Shaping a nanobody to fit the toxin RelG

A phenylalanine sits on a helix of the bacterial toxin RelG, beside a hydrophobic patch bordered by charged side chains. This is the site our nanobody faces.

The RelG sequence is: MPYELLIERHAEKDLKKLSSQLFSQIMAKIRALAMNPHPRGSRKISGSARDWRLRVGNYRILYEVDNRANTVTIMRVKHRKDVYRDL

The starting nanobody is: QVQLVESGGGLVQAGGSLRLSCAASGSTSKIFLVGWYRQAPGKERELVAAILIRIDSTYYADSVKGRFTISRDNAKNTVYLQMNSLKPEDTAVYYCAADLYYSINLYWGQGTQVTVSS

A model of the two together, with the target as the first chain:
Amino acid sequence: MPYELLIERHAEKDLKKLSSQLFSQIMAKIRALAMNPHPRGSRKISGSARDWRLRVGNYRILYEVDNRANTVTIMRVKHRKDVYRDL
Amino acid sequence: QVQLVESGGGLVQAGGSLRLSCAASGSTSKIFLVGWYRQAPGKERELVAAILIRIDSTYYADSVKGRFTISRDNAKNTVYLQMNSLKPEDTAVYYCAADLYYSINLYWGQGTQVTVSS
Repeated sequence: MPYELLIERHAEKDLKKLSSQLFSQIMAKIRALAMNPHPRGSRKISGSARDWRLRVGNYRILYEVDNRANTVTIMRVKHRKDVYRDL
Repeated sequence: QVQLVESGGGLVQAGGSLRLSCAASGSTSKIFLVGWYRQAPGKERELVAAILIRIDSTYYADSVKGRFTISRDNAKNTVYLQMNSLKPEDTAVYYCAADLYYSINLYWGQGTQVTVSS
């Protein structure tokens, strides 16, 4: 059963910074998370019950999976240099 | 649910212009992204231009940057693609598509043919 996909305002603003090609790749990955929120390249964020990240080239999609609500919420889309917890 | 209807395609000489329209109806308040895609025979469907509705952010494929402009008219729930300086390689069926909050699927229009003669 696919998850409902939610996109937070901060993530929408993050998408603004992407090139057209990267935007297309990132949107394809975001849609795929609703079908499988734990694809290859995803990792649970340490210290969080429901927060995950997915690597897409030099970018990270930060998202939340809520299995009780059956939702995937896209929180941020950031270049790896801007994701403090990755360092 | 959302329905999308494209219009404005046709035959035009190279160097000419066309304006495509994508009229949306239904649950239009849930639309967060509208994109124009094109598919030439034997090729994969590719994103040409997109607009994030709430923040008016626009995106263009490199092959159309500077020639095509995506815009919208909120009062008419319509997104436009202004295509200038058309080239034969722009020949394709053009589709509009919408991403909605709370949906895993793109909602697609039926497509409109654009043919650019040399």

Every structure and outcome here comes from computation, not experiment. Residues are numbered sequentially along each chain, without an antibody numbering scheme. Mutations are always in the nanobody, and each variant is built on and compared with the baseline, the best design so far.

What does Arg54Tyr + Tyr102Met do? Arg54, in CDR2, forms a salt bridge with RelG Glu12 but lies near its like-charged Arg9. Tyr102, in CDR3, rests on RelG Leu6 and hydrogen-bonds to its Leu5, backbone to backbone. The variant ranks worse. It has no reliable pose, so the lost salt bridge is only a possible cause.

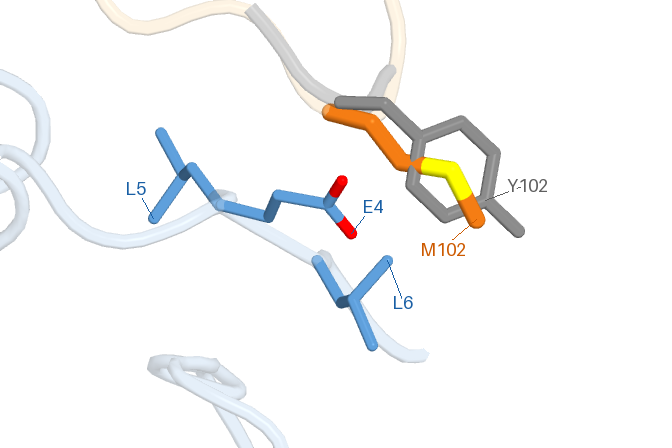
Tyr102Met, laid onto the earlier pose near RelG Leu5 and Leu6, with old side chains gray, new ones orange and target residues blue. Each close-up shows one of several predicted models, with close polar atoms joined by dashes; some don't hold up in repeat predictions, and the text doesn't count them.

How does Tyr59Asp + Ser103Asp fare? Tyr59, in CDR2, lies against RelG Lys16, Ser20 and Phe23 and bonds to the backbone of its Leu15 and Lys16; Ser103 grazes RelG Leu5. Predicted binding is reduced. No dependable pose emerges, perhaps because a short, charged aspartate cannot cover Phe23.

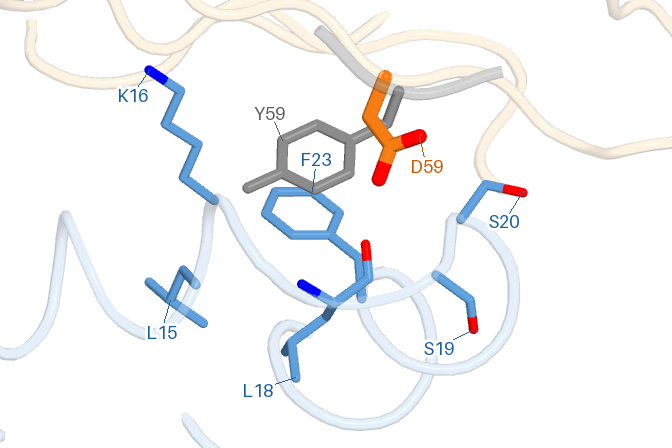
Tyr59Asp near RelG Lys16, Ser20 and Phe23.

What about Ile55Asp + Tyr59Met + Ser103Arg, which changes those two positions and an isoleucine resting on RelG Lys16? Predicted binding is essentially unchanged, so the baseline stays. Asp55 forms a salt bridge with Lys16, while Met59 still touches RelG Phe23 but loses the tyrosine's hydrogen bonds. Gains and losses may cancel.

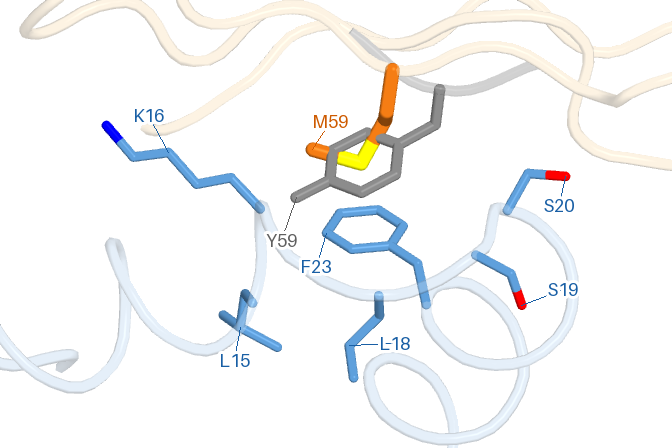
Tyr59Met near RelG Leu15, Lys16 and Phe23.

How does Phe32Met + Leu33Val + Ile104Val compare? In CDR1, Phe32 touches RelG Ile7 and Met27, and Leu33 its Phe23 and Met27; Ile104 meets the target's Pro2, Ala34 and Met35. The variant ranks about the same and is set aside. Both CDR1 residues lose Met27, but Val104 keeps its partners and the nanobody's Leu52 gains Phe23. These hydrophobic swaps seem tolerated.

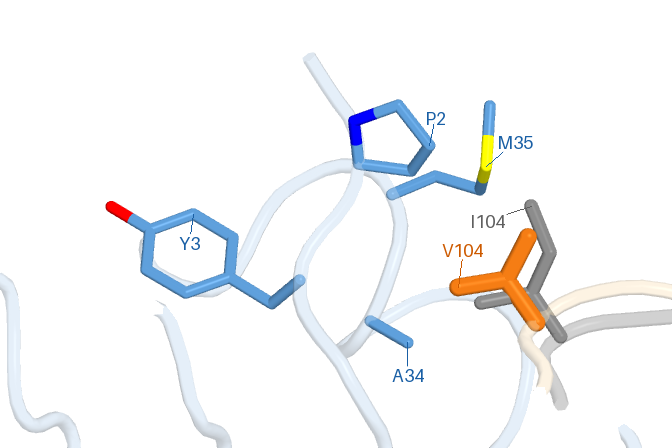
Ile104Val near RelG Pro2, Ala34 and Met35.

What follows from Tyr102Gly + Ile104Ala, trimming the side chains that meet RelG Leu6 and its Pro2, Ala34 and Met35? The modelled interaction gets much stronger, and this becomes the baseline. Gly102 keeps the backbone bond to RelG Leu5, needing no side chain for it, and Ala104 only brushes the target. Elsewhere, Ala50 gains RelG Phe23 and Ile55 gains its Glu12. A slimmer CDR3 may let the other loops settle.

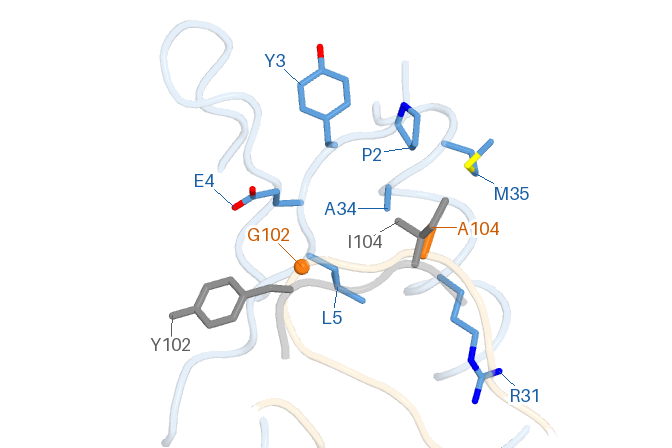
Tyr102Gly + Ile104Ala near RelG Leu5, Ala34 and Met35.

Where does Ala104Met + Leu106Asn lead? Ala104 skims RelG Arg31, Ala34 and Met35, and Leu106 leans on that arginine. The result is a poorer predicted binder. Met104 presses on all three, but Asn106 scarcely reaches Arg31, and Ala50 and Tyr59 lose contacts. Added bulk may disturb the fit elsewhere, or the leucine may be missed.

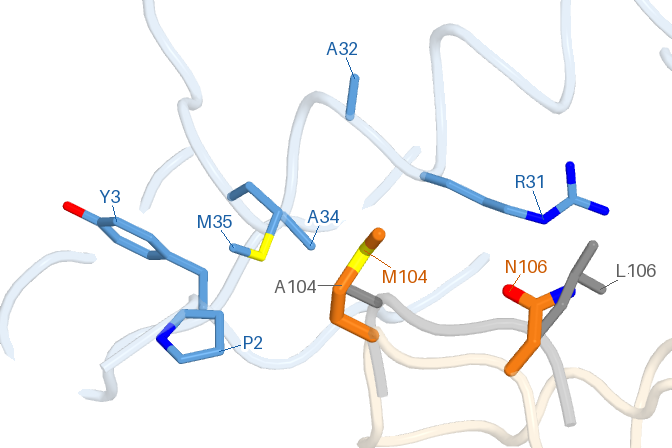
Ala104Met + Leu106Asn near RelG Arg31, Ala34 and Met35.

What happens with Ala50Asp + Tyr59Arg + Ser103Thr? Ala50 and Tyr59 both touch RelG Phe23, while Ser103 grazes its Leu5. The variant ranks far worse. It has no trustworthy pose, but crowding two charges around a hydrophobic ring is plausibly costly.

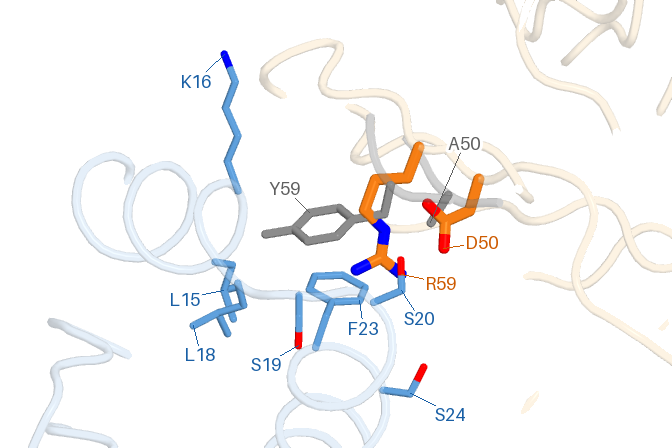
Ala50Asp + Tyr59Arg near RelG Lys16 and Phe23.

And with Phe32Tyr + Asp99Asn + Gly102Ala? Phe32 sits on RelG Ile7 and Met27, Asp99 forms a salt bridge with its Arg31, and Gly102 bonds to its Leu5. Predicted binding is sharply reduced, and the pose is uncertain. Neutralizing the aspartate, adding a hydroxyl to a hydrophobic patch or restricting the loop could each contribute.

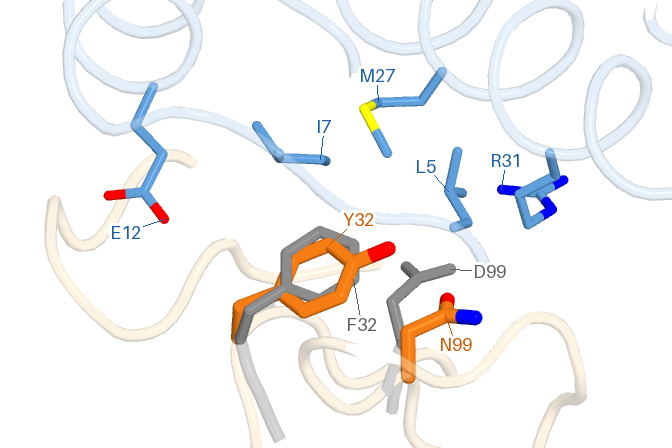
Phe32Tyr + Asp99Asn near RelG Ile7, Met27 and Arg31.

What comes of Phe32Leu + Leu52Phe + Ile55Tyr? Phe32 covers RelG Ile7 and Met27, Leu52 hardly reaches its Glu12 and Leu15, and Ile55 rests on that glutamate. This is a far better predicted binder and the new baseline. The pose shifts. Phe52 spans RelG Ile7, Glu12, Leu15, Phe23 and Met27, Leu32 adds its Leu5, and Tyr55 lies across its Glu8, Arg9 and Glu12. Arg54 switches its salt bridge from Glu12 to Glu8. The ring at 52 probably fills underused space, though the three mutations share the credit.

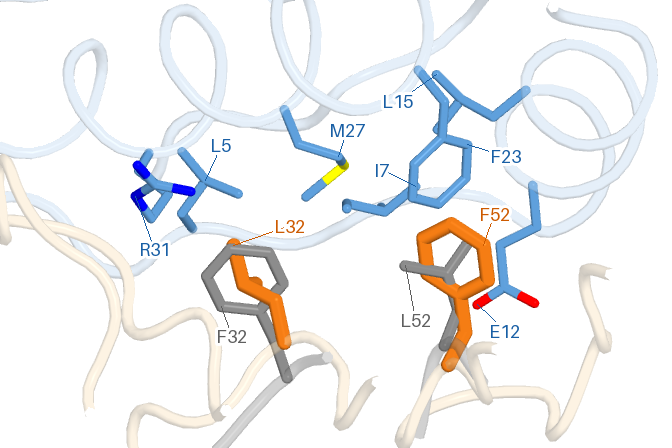
Phe32Leu + Leu52Phe near RelG Ile7, Phe23 and Met27, with the old binder laid onto the new pose.

How does Thr58Trp + Tyr59Met + Leu106Ala perform? Thr58 brushes RelG Lys16, Tyr59 covers its Lys16, Ser20 and Phe23 and now bonds to the backbone of its Leu18 and Ser20, and Leu106 touches its Arg31. The modelled interaction gets much weaker. Trp58 gains a backbone bond to Lys16, but Met59 makes no hydrogen bonds, Ala106 scarcely reaches Arg31, and Leu32 and Phe52 lose RelG Ile7. Methionine at 59 was tolerated earlier, so its partners or the shifted pose may matter.

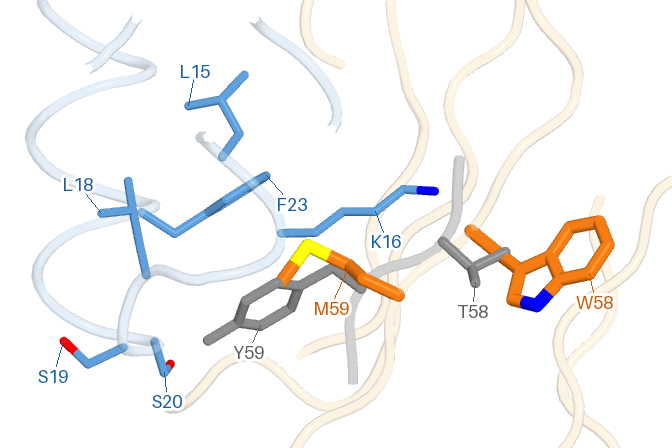
Thr58Trp + Tyr59Met near RelG Lys16, Ser20 and Phe23.

What is the effect of Leu32Trp + Arg54Val? Leu32 meets RelG Leu5, Ile7 and Met27; Arg54 touches its Leu6, bonds to its Ile7 backbone and pairs with its Glu8. The variant ranks far worse. Val54 makes no lasting contact. Trp32 keeps the leucine's partners, but Leu33 and Phe52 lose some of theirs, suggesting crowding on top of the lost salt bridge.

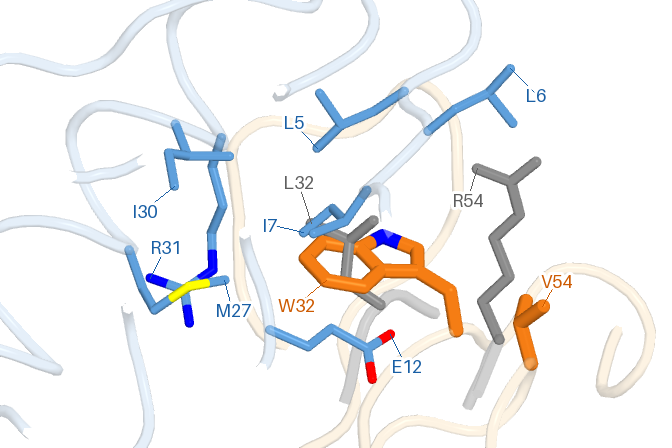
Leu32Trp + Arg54Val near RelG Leu5, Ile7 and Met27.

What does Leu32Met + Tyr55Phe + Ala104Gln bring? Leu32 has those same three partners, while the backbones of Tyr55 and Ala104 bond to RelG Glu12 and Arg31, respectively. Predicted binding is reduced. Gln104 keeps its bond, but Phe55 loses its own, and Met32 leaves Ile7 and Met27. Thinner hydrophobic cover may contribute; the missing hydroxyl does not directly explain a lost backbone bond.

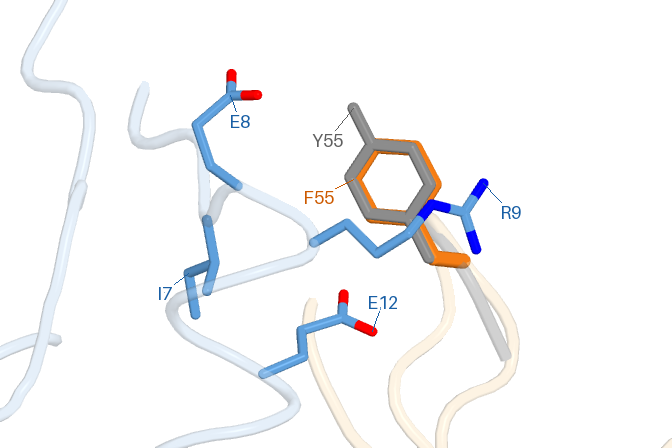
Tyr55Phe near RelG Glu8, Arg9 and Glu12.

How about Leu33Glu + Asp99Glu + Gly102Pro? Leu33 touches RelG Phe23 and Met27, Asp99 pairs with its Arg31, and Gly102 now bonds to that arginine's backbone. This is a much poorer predicted binder, with no credible pose. Glutamate at 33 would bring charge onto a hydrophobic surface, and proline is rigid and cannot donate a backbone hydrogen bond.

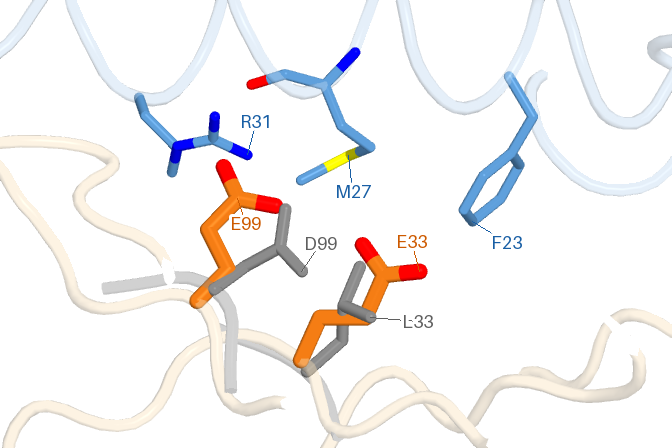
Leu33Glu + Asp99Glu, laid onto the earlier pose near RelG Phe23, Met27 and Arg31.

Where does Arg54Tyr + Tyr59Asp + Ala104Tyr land? The original residues engage RelG Glu8, Phe23 and Arg31, respectively. The variant ranks far worse, and its pose cannot be trusted. The first two mutations each appeared in an earlier variant that lost its pose, which casts suspicion on them, though bulk at 104 may contribute.

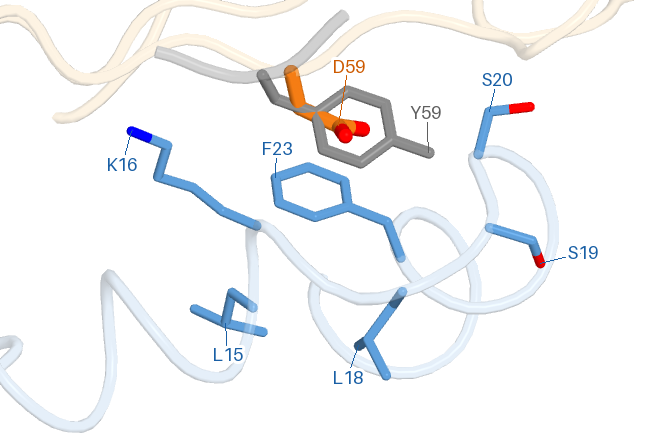
Tyr59Asp near RelG Leu18, Ser20 and Phe23.

What does Lys30Arg + Asp56Gly + Tyr59Trp change? Lys30 has no stable target contact, Asp56 grazes RelG Glu12, and Tyr59 covers its Lys16, Ser20 and Phe23. Predicted binding is improved, and all three carry forward. Trp59 keeps those partners and the bond to RelG Leu18, losing the one to Ser20; Arg30 and Gly56 gain no contacts. The broader ring may pack better, or removing an acid near Glu12 may ease repulsion.

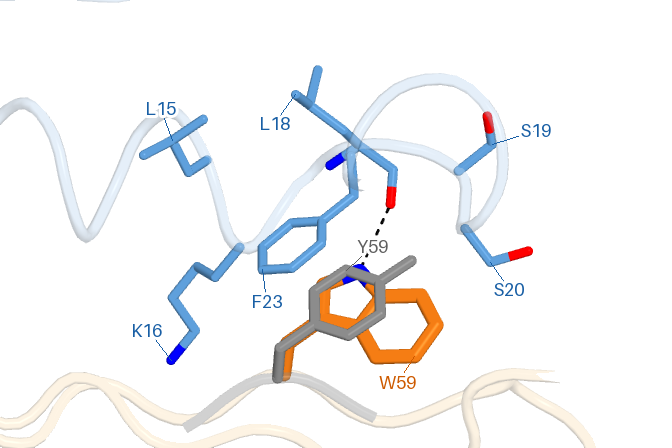
Tyr59Trp near RelG Lys16, Leu18 and Phe23.

How does Phe52Trp + Tyr55Ser + Asn105Gly turn out? Phe52 spans the hydrophobic patch, Tyr55 covers RelG Glu8, Arg9 and Glu12, and Asn105 has no regular partner. The modelled interaction gets far weaker. Trp52 loses RelG Phe23, and neighbouring Leu32 loses its Ile7 and Met27. Ser55 bonds to Glu12 but covers only Arg9. One replacement may be too large and the other too small.

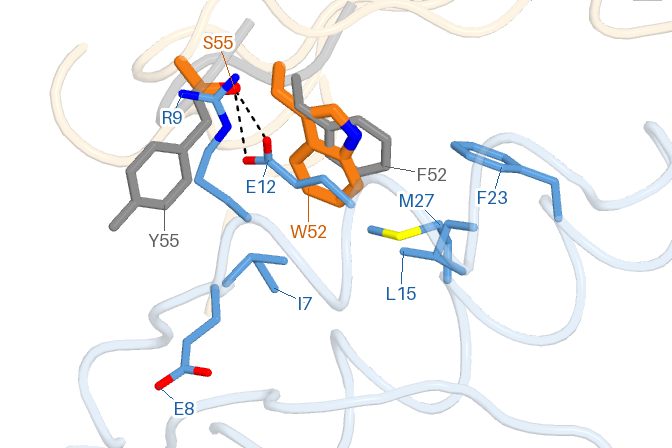
Phe52Trp + Tyr55Ser near RelG Ile7, Glu12 and Phe23.

What results from Ser103Arg + Asn105Thr + Leu106Ile? Ser103 bonds through its backbone to RelG Arg31, which Leu106 now only brushes, and Asn105 holds no contact. The variant ranks about level, leaving the baseline in place. Ile106 settles against Arg31, but positions 102 and 103 lose their bonds to it, perhaps an even trade.

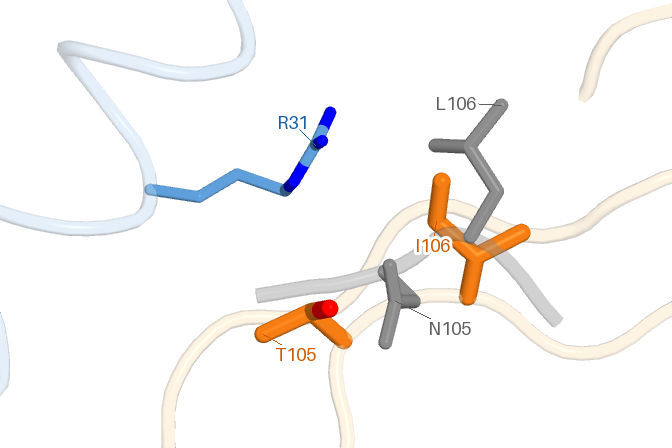
Asn105Thr + Leu106Ile near RelG Arg31.

What does Tyr55Arg + Trp59Tyr do? Tyr55 lies across RelG Glu8, Arg9 and Glu12, and Trp59 across its Lys16, Ser20 and Phe23. The variant is a poorer predicted binder. Arg55 gains a salt bridge with Glu12 but sits near the like-charged Arg9. Tyr59 adds hydrogen bonds, yet Leu32 and Leu33 lose RelG Met27. The polar gains apparently do not repay the repulsion or lost packing.

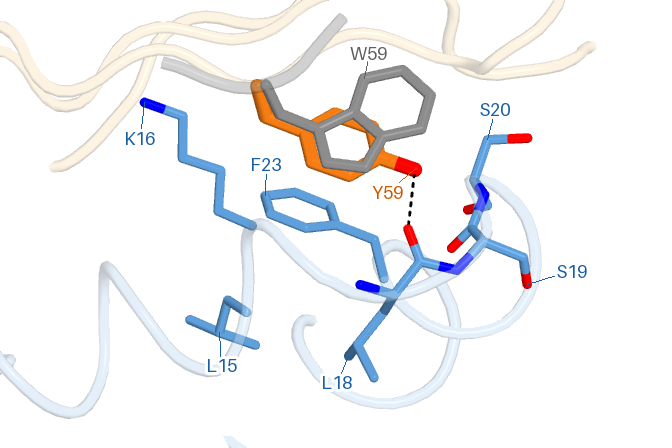
Trp59Tyr near RelG Leu18, Ser20 and Phe23.

The best design carries Lys30Arg + Phe32Leu + Leu52Phe + Ile55Tyr + Asp56Gly + Tyr59Trp + Tyr102Gly + Ile104Ala. It ranks far better than the start, and its interface is predicted with confidence.

Its sequence is: QVQLVESGGGLVQAGGSLRLSCAASGSTSRILLVGWYRQAPGKERELVAAIFIRYGSTWYADSVKGRFTISRDNAKNTVYLQMNSLKPEDTAVYYCAADLYGSANLYWGQGTQVTVSS

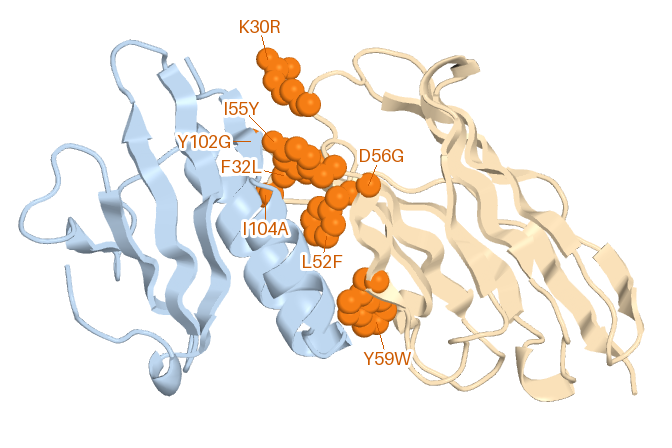
The final complex, with RelG pale blue, the nanobody pale orange and side chains that differ from the start as orange spheres.

What does RelG want from a binder? Because mutations came in groups, each preference is an inference. The predictions favor well-fitted hydrophobic cover over the target's Ile7, Leu15, Phe23 and Met27: phenylalanine at nanobody position 52, leucines at 32 and 33, alanine at 50 and a broad aromatic ring at 59. At the rim, they favor Arg54 paired with RelG Glu8, Tyr55 lying across its Arg9 and Glu12, and Asp99 paired with its Arg31. Small residues at 102 and 104 suit CDR3, whose backbone also bonds to that arginine.

The predictions argue against charges near RelG Phe23, tryptophan at nanobody positions 32 and 52, bulk at 104, and giving up either salt bridge. They also give little reason to add a contact at the rim when it loosens the hydrophobic center.